The site on the Co2+/Mg2+ efflux protein ApaG, from unclassified Roseateles, posed a problem of mixed chemistry. Its strands presented aliphatic side chains among polar and charged ones, so a binder had to shield hydrocarbon from water without leaving the neighbouring polar groups short of partners.

The target sequence was: MANPCFSCSVAVQSLPEQTHLEQGLYAFSYTLTIENTGDVMAQLIGRHWEITDARGQVQIVDGLAVVGHQPVLAPGQSFQYSSWAQIGTPQGTMRGRFLCVTEACDIFHAEVAEFLLADSASLH

The starting design, a helical minibinder of 66 residues, was: QSLYERLMARFLLILARHYQEEGVASPKLFEEAKEEAREELRRKYGEKIDELFDEVVEEVKRLLGI

A model of the two together, with the target as the first chain:
Amino acid sequence: MANPCFSCSVAVQSLPEQTHLEQGLYAFSYTLTIENTGDVMAQLIGRHWEITDARGQVQIVDGLAVVGHQPVLAPGQSFQYSSWAQIGTPQGTMRGRFLCVTEACDIFHAEVAEFLLADSASLH
Amino acid sequence: QSLYERLMARFLLILARHYQEEGVASPKLFEEAKEEAREELRRKYGEKIDELFDEVVEEVKRLLGI
């Protein structure tokens, strides 16, 4: 019995060139590492993100691919990409999932646990 | 796995192949993938799947923000 599973880890950095303080806009780069920790080959098809700022404003992002890629990962293979988000407060959160399909035509989601969007300099 | 889920998975794989070949997600690409998937799934399951496939298409649009 196949066990499809992609596991995700995230690193976040501030993105000063996309931050516009005069407009109250704060940008963050994030780097996702996605590993097939299951036992079946599968393809990442699309993404769903919920991005929440400190005022509770939520942005929803849905789309095909991740930065133009729909990686096919065999068990043990990984794929890494960076992207960015912009929010209306100095801190916020992101969470989401990837829509995936196995080579055996089974649909599954790879969850990305909520992570903080924050500048390390703003932490005490 | 339900018939609905099998139709959806197959459509998603066909859509991914079209995206890989063209490199751009467009309404034309979506319609081409949809038509190819419908033809293939009709051959496998019969024309009775059309209403269910229409439901699959709408859910795929929602999942992918189309």
């Amino acid at each position: 019995m196949a066990n499809p599973c992609f596991s995700c880890s995230v690193a976040v950095q501030s993105l000063p060139e996309q931050t516009h303080l005069e407009q109250g806009l704060y940008a963050f780069s994030y780097t996702l590492t996605i590993e097939n920790t299951g036992d079946v080959m599968a393809q990442l098809i699309g993404r769903h993100w919920e991005i929440t700022d400190a005022r509770g404003q939520v942005q929803i992002v849905d789309g095909l691919a991740v930065v133009g890629h729909q990686p096919v990962l065999a068990p043990g293979q990984s794929f890494q990409y960076s992207s960015w988000a912009q929010i209306g407060t100095p801190q916020g959160t992101m969470r989401g999932r990837f829509l995936c399909v196995t080579e055996a035509c089974d649909i599954f989601h790879a969850e990305v646990a909520e992570f903080l969007l924050a500048d390390s300099a703003s932490l005490h | 796995q339900s018939l609905y889920e099998r139709l959806m998975a197959r459509f998603l794989l066909i859509l991914a192949r079209h995206y890989q070949e063209e490199g751009v997600a467009s309404p034309k690409l979506f319609e081409e993938a949809k038509e190819e998937a419908r033809e293939e799934l009709r051959r496998k399951y019969g024309e009775k799947i059309d209403e269910l496939f229409d439901e699959v298409v709408e859910e795929v649009k929602r999942l992918l923000g189309i």

From the binder's first helix, Leu12 lay against target Ile45, Leu99, Val101 and Ile107, flanked by binder Met8, Ala9 and Leu13, while Tyr19 reached a target loop at Ala65, Gly68 and Gln70. From the third helix, Leu63 met target Leu99, and binder Leu64 met the target's own Leu64.

All structures and outcomes were computed, and none was tested by experiment. Each step made replacements in the template, the best design up to that point.

## Step 1

A9K, L13N and L15R together ranked far lower than the starting design. Ala9 had rested on target Cys105 and Ile107, and Leu13 on target Val101. No reliable binding arrangement emerged, plausibly because polar groups now faced a nonpolar patch.

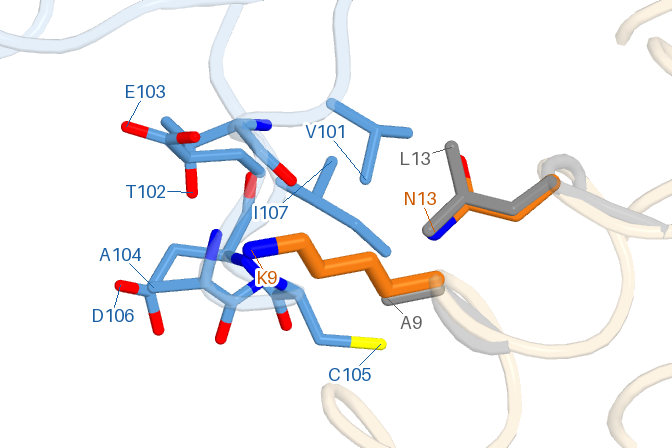
A9K and L13N overlaid on the template's pose near target Val101, Cys105 and Ile107, with old side chains gray, new ones orange and target residues blue. The close-ups each come from a single predicted structure, whose polar contacts are dashed; some don't hold up in repeat predictions, and the text doesn't count them.

## Step 2

The pair Q1F and A16I was predicted to weaken binding greatly. Phenylalanine gave up the hydrogen bond from Gln1 to the backbone of target Cys105. Ile16 pressed on target Ile45 and Gln70, which alanine had only grazed, but binder Tyr19 lost target Gly68 and Gln70, suggesting that the added bulk displaced it.

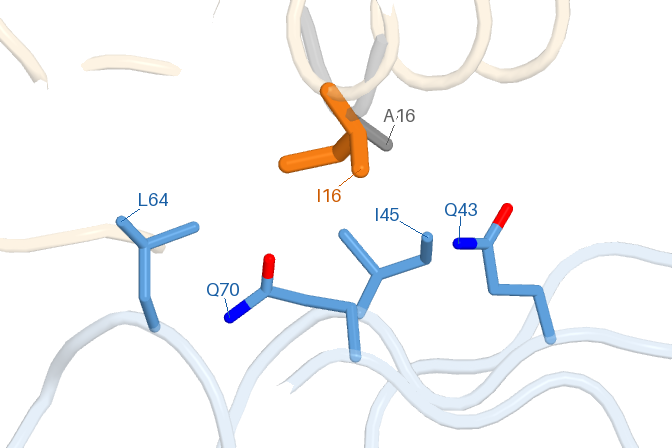
A16I beside target Gln43, Ile45 and Gln70.

## Step 3

With Q1S, M8V and A9M, the design underperformed heavily in silico. Met8 and Ala9 had both covered target Ile107, and the variant could not be placed with confidence. A long methionine may not have fitted where a methyl group had.

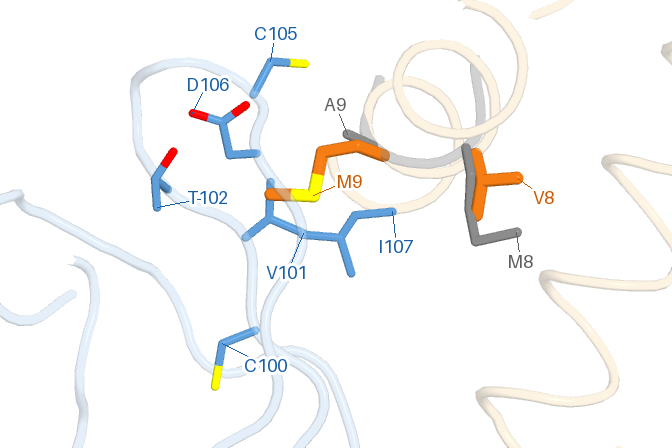
A9M and M8V overlaid on the template's pose near target Cys105 and Ile107.

## Step 4

A16S with Y19Q was expected to give a much weaker binder. Ser16 gained hydrogen bonds to target Gln43 and Gln70, but Gln19 only brushed the loop that tyrosine had covered, and binder Leu63 left target Leu99. Hydrogen bonds compete with water, and these apparently did not repay the lost packing.

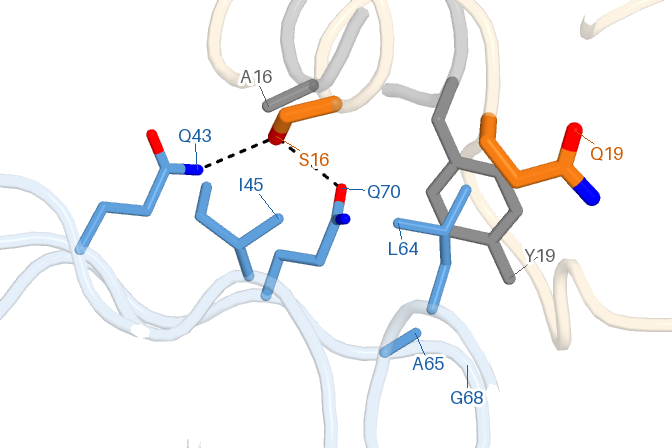
Y19Q and A16S with target Gln43, Ala65, Gly68 and Gln70.

## Step 5

The replacements L12I, A16Y and A25H ranked far lower. No dependable complex was predicted. Branching near the backbone could have spoiled Leu12's fit among the target's aliphatic residues, or tyrosine could have overfilled the space beside target Ile45.

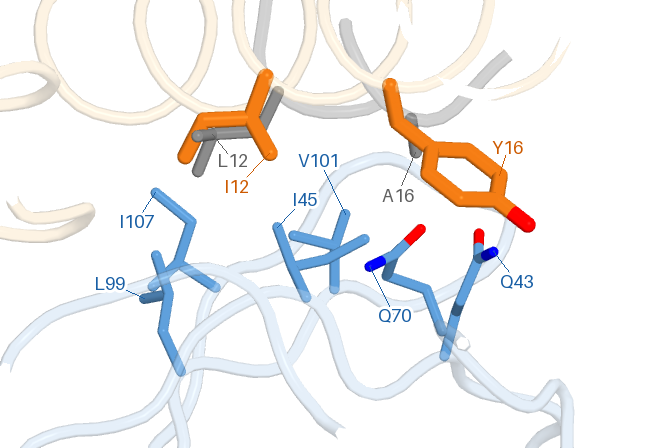
L12I and A16Y among target Ile45, Gln70, Leu99 and Val101.

## Step 6

Combining M8W, Y19G and G65Y was predicted to weaken binding severely. Glycine removed the ring that had covered the target loop, while large rings arrived at positions that had faced target Ile107 and Asp62. The binding mode was too uncertain to separate these effects.

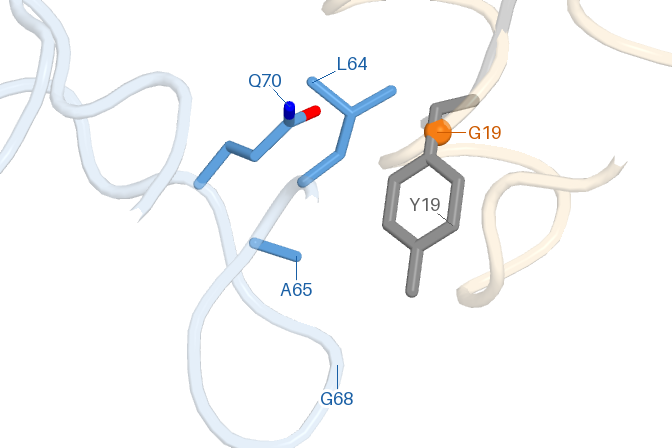
Y19G beside target Ala65, Gly68 and Gln70.

## Step 7

M8F and R10K underperformed by a wide margin in silico. Phe8 still lay on target Ile107, and Lys10, like arginine, skimmed target Cys105. Farther away, binder Tyr19 lost target Gly68 and Gln70, and binder Leu63 lost target Leu99, as though the binder had shifted.

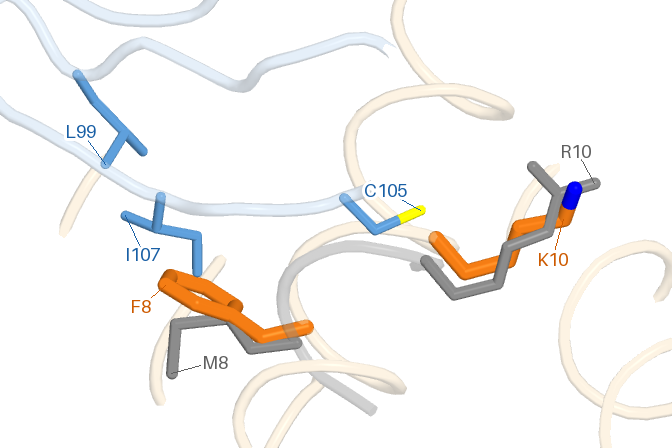
M8F and R10K near target Leu99, Cys105 and Ile107.

## Step 8

A variant carrying E5R, M8K and Y19H ranked far lower. Arg5 formed a salt bridge with target Asp106, but Lys8 scarcely reached target Ile107, and His19 met target Leu64 and Gly68 without tyrosine's hold on Ala65 and Gln70. The ion pair seemed a poor exchange for that packing.

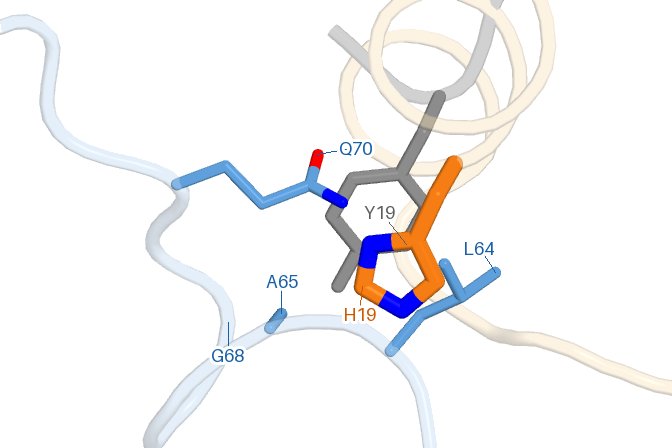
Y19H with target Leu64, Ala65, Gly68 and Gln70.

## Step 9

L13M and Y19F were expected to make a weaker binder. Met13 kept target Val101 and added Cys105, whereas Phe19 settled on target Leu64 instead of the loop. Tyrosine's hydroxyl may have helped orient the ring, although it was not tested alone.

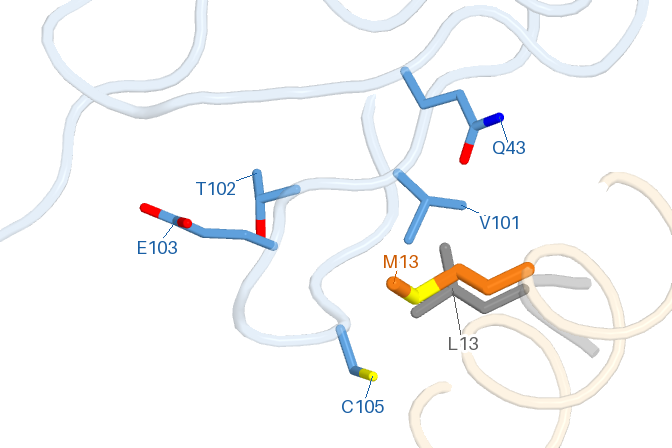
L13M beside target Val101 and Cys105.

## Step 10

Introducing M8R, A9L and L64F was predicted to weaken binding sharply. The original residues had made nonpolar contacts with target Ile107, Cys105 and Leu64. With one now charged and the others enlarged, no credible placement was found.

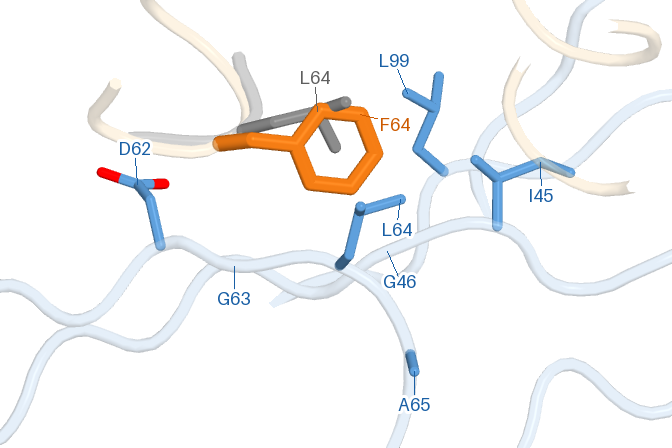
Binder L64F overlaid on the template's pose near target Ile45, Leu64 and Leu99.

## Step 11

R6A, A9L and L63I ranked far below the template, still the starting design. The complex was again uncertain. Arg6 had made no lasting contact, so crowding at position 9, or a changed fit of position 63 against target Leu99, seemed the likelier cause.

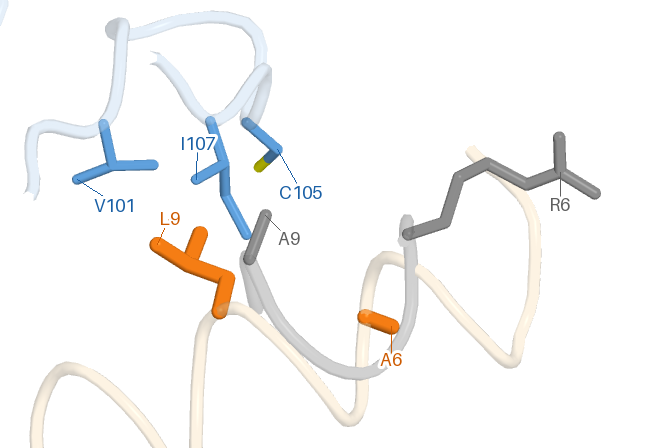
A9L and R6A near target Val101, Cys105 and Ile107.

## Step 12

E22H and L29M outperformed the template in silico, and both were carried forward. Position 22 made no stable target contact before or after, while Met29, on the second helix, gained only a glancing touch on target Leu64. The contacts did not explain the gain.

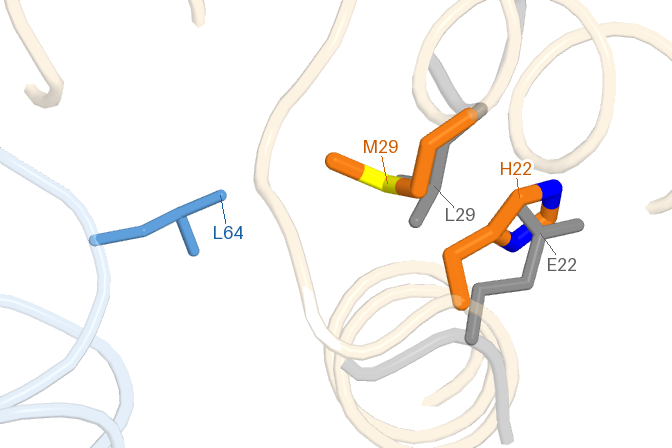
L29M and E22H with target Leu64.

## Step 13

Against the new template, L15E, A16T and L64Q ranked far lower. Glu15 and Gln64 still lay on target Leu64, probably at a cost in desolvation that the leucines had not paid. Thr16 leaned on target Gln70, binder Leu12 lost target Ile107, and binder Gln1 traded a hydrogen bond to target Asp106 for simple packing.

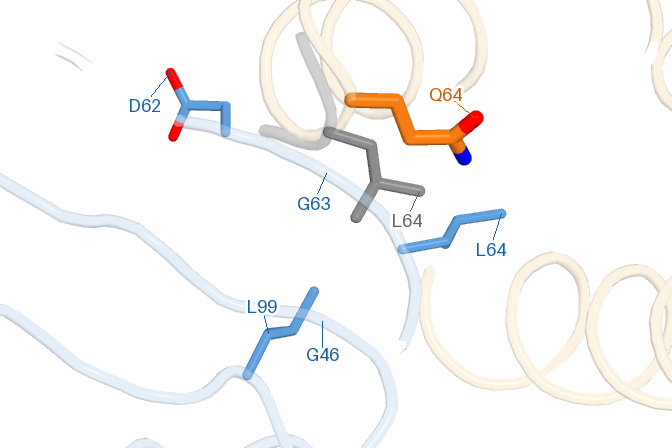
Binder L64Q near target Asp62, Leu64 and Leu99.

## Step 14

A9L with L64F was expected to yield a far weaker binder. Ala9 had fitted against target Cys105 and Ile107, and binder Leu64 against target Leu64. Like every variant that enlarged position 9, this one lacked a trustworthy pose, although phenylalanine could also have contributed.

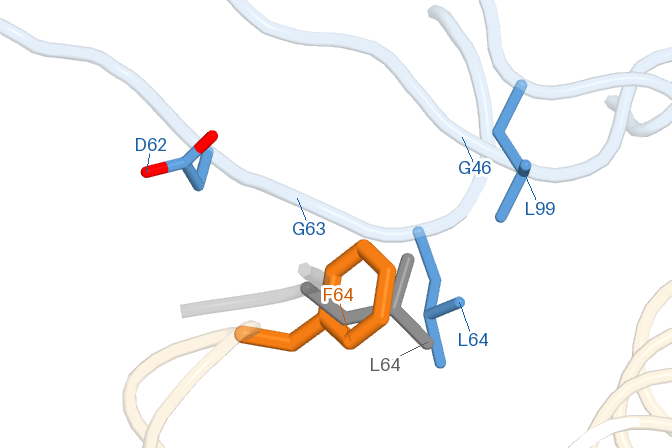
Binder L64F near target Gly46, Leu64 and Leu99.

## Step 15

Together, E5A, A9G and G65A were predicted to strengthen binding, and they joined the template. Ala5 and Gly9 only skimmed target Cys105 and Ile107, while binder Ala65 rested on target Asp62, which glycine had hardly reached. Binder Leu13 gained target Cys105 and binder Tyr19 gained target Leu64, although Gln1 lost its hydrogen bond to the target Cys105 backbone. Smaller side chains may have let the first helix settle closer.

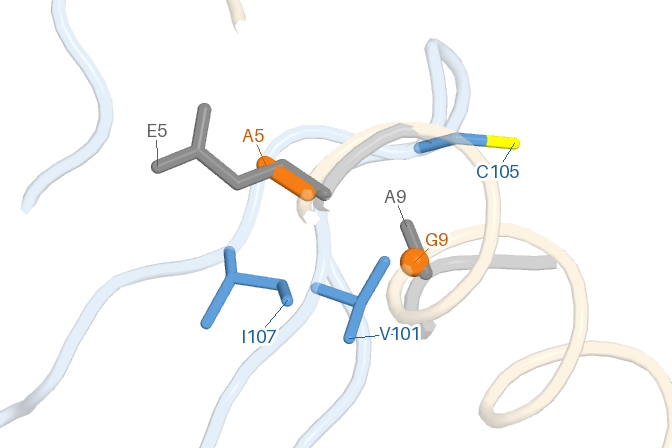
A9G and E5A beside target Val101, Cys105 and Ile107.

## Step 16

A5I and A16L greatly underperformed the updated template in silico. Ile5 added no contact. Leu16 packed against target Gln43, Ile45 and Gln70, but binder Leu15 lost target Leu64, and Tyr19 lost target Ala65 and Gly68. As in step 2, bulk here appeared to lever neighbours away.

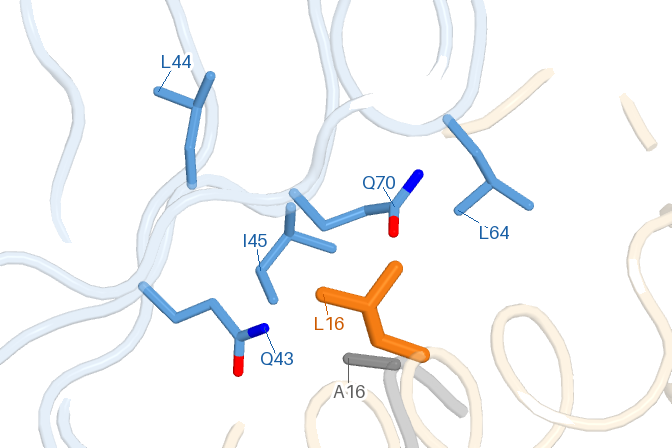
A16L among target Gln43, Ile45 and Gln70.

## Step 17

The design with L13F and A16S ranked lower. Phe13 kept target Cys105 but not Val101, and Ser16 formed a hydrogen bond to target Gln70. That bond apparently could not offset wider losses, as binder Gln1, Arg10 and Leu12 also gave up interactions with target Asp106, Cys105 and Ile45, respectively.

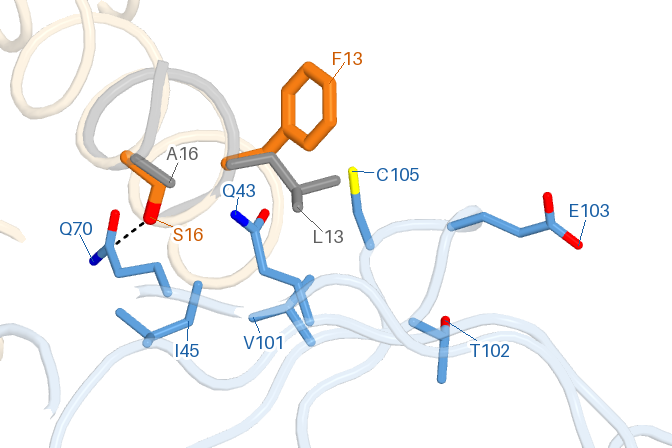
L13F and A16S with target Ile45, Gln70, Val101 and Cys105.

## Step 18

A5K and L64E were predicted to weaken binding. Lys5 remained as peripheral as alanine. Glu64 stayed on target Leu64 and formed a hydrogen bond to its backbone, but lost target Ile45, while binder Gln1 lost its bond to target Asp106. A carboxylate probably suited this aliphatic surface less well than leucine.

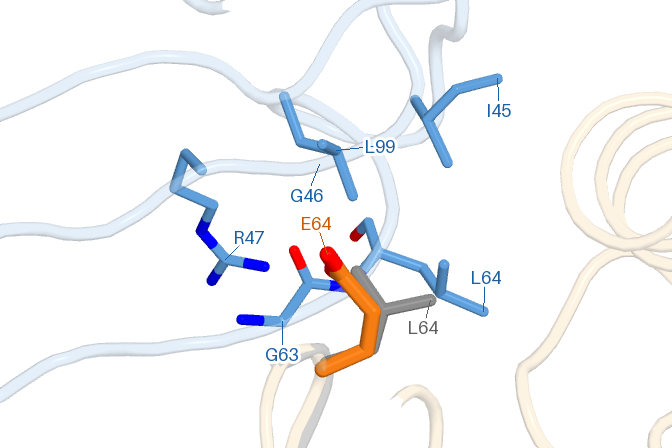
Binder L64E beside target Ile45, Gly63 and Leu64.

## What the site favored

The best design came from step 15, carried E5A, A9G, E22H, L29M and G65A, and ranked far higher than the start, with a confidently predicted interface.

Its sequence was: QSLYARLMGRFLLILARHYQEHGVASPKMFEEAKEEAREELRRKYGEKIDELFDEVVEEVKRLLAI

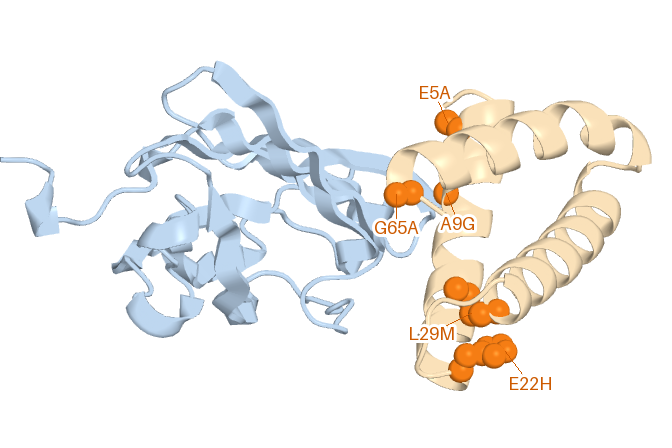
The final complex, with the target pale blue, the binder pale orange and side chains that differ from the start as orange spheres.

Because replacements always came in groups, preferences at single positions remained inferences. The predictions favored an aliphatic core: Leu12 over target Ile45, Leu99, Val101 and Ile107, Met8 on target Ile107, Leu13 on target Val101 and Cys105, and binder Leu15 and Leu64 around target Leu64. At the edges, they favored tyrosine at position 19 against the target loop, with Gln1 offering a hydrogen bond to target Asp106 and binder Ala65 resting on target Asp62.

They also favored very small residues where the first helix approached the target, namely glycine or alanine at position 9 and alanine at 16. The changes to avoid were bulk at those positions, polar or charged groups in the core, and loss of the tyrosine. New hydrogen bonds and a salt bridge did not rescue designs that had given up established packing.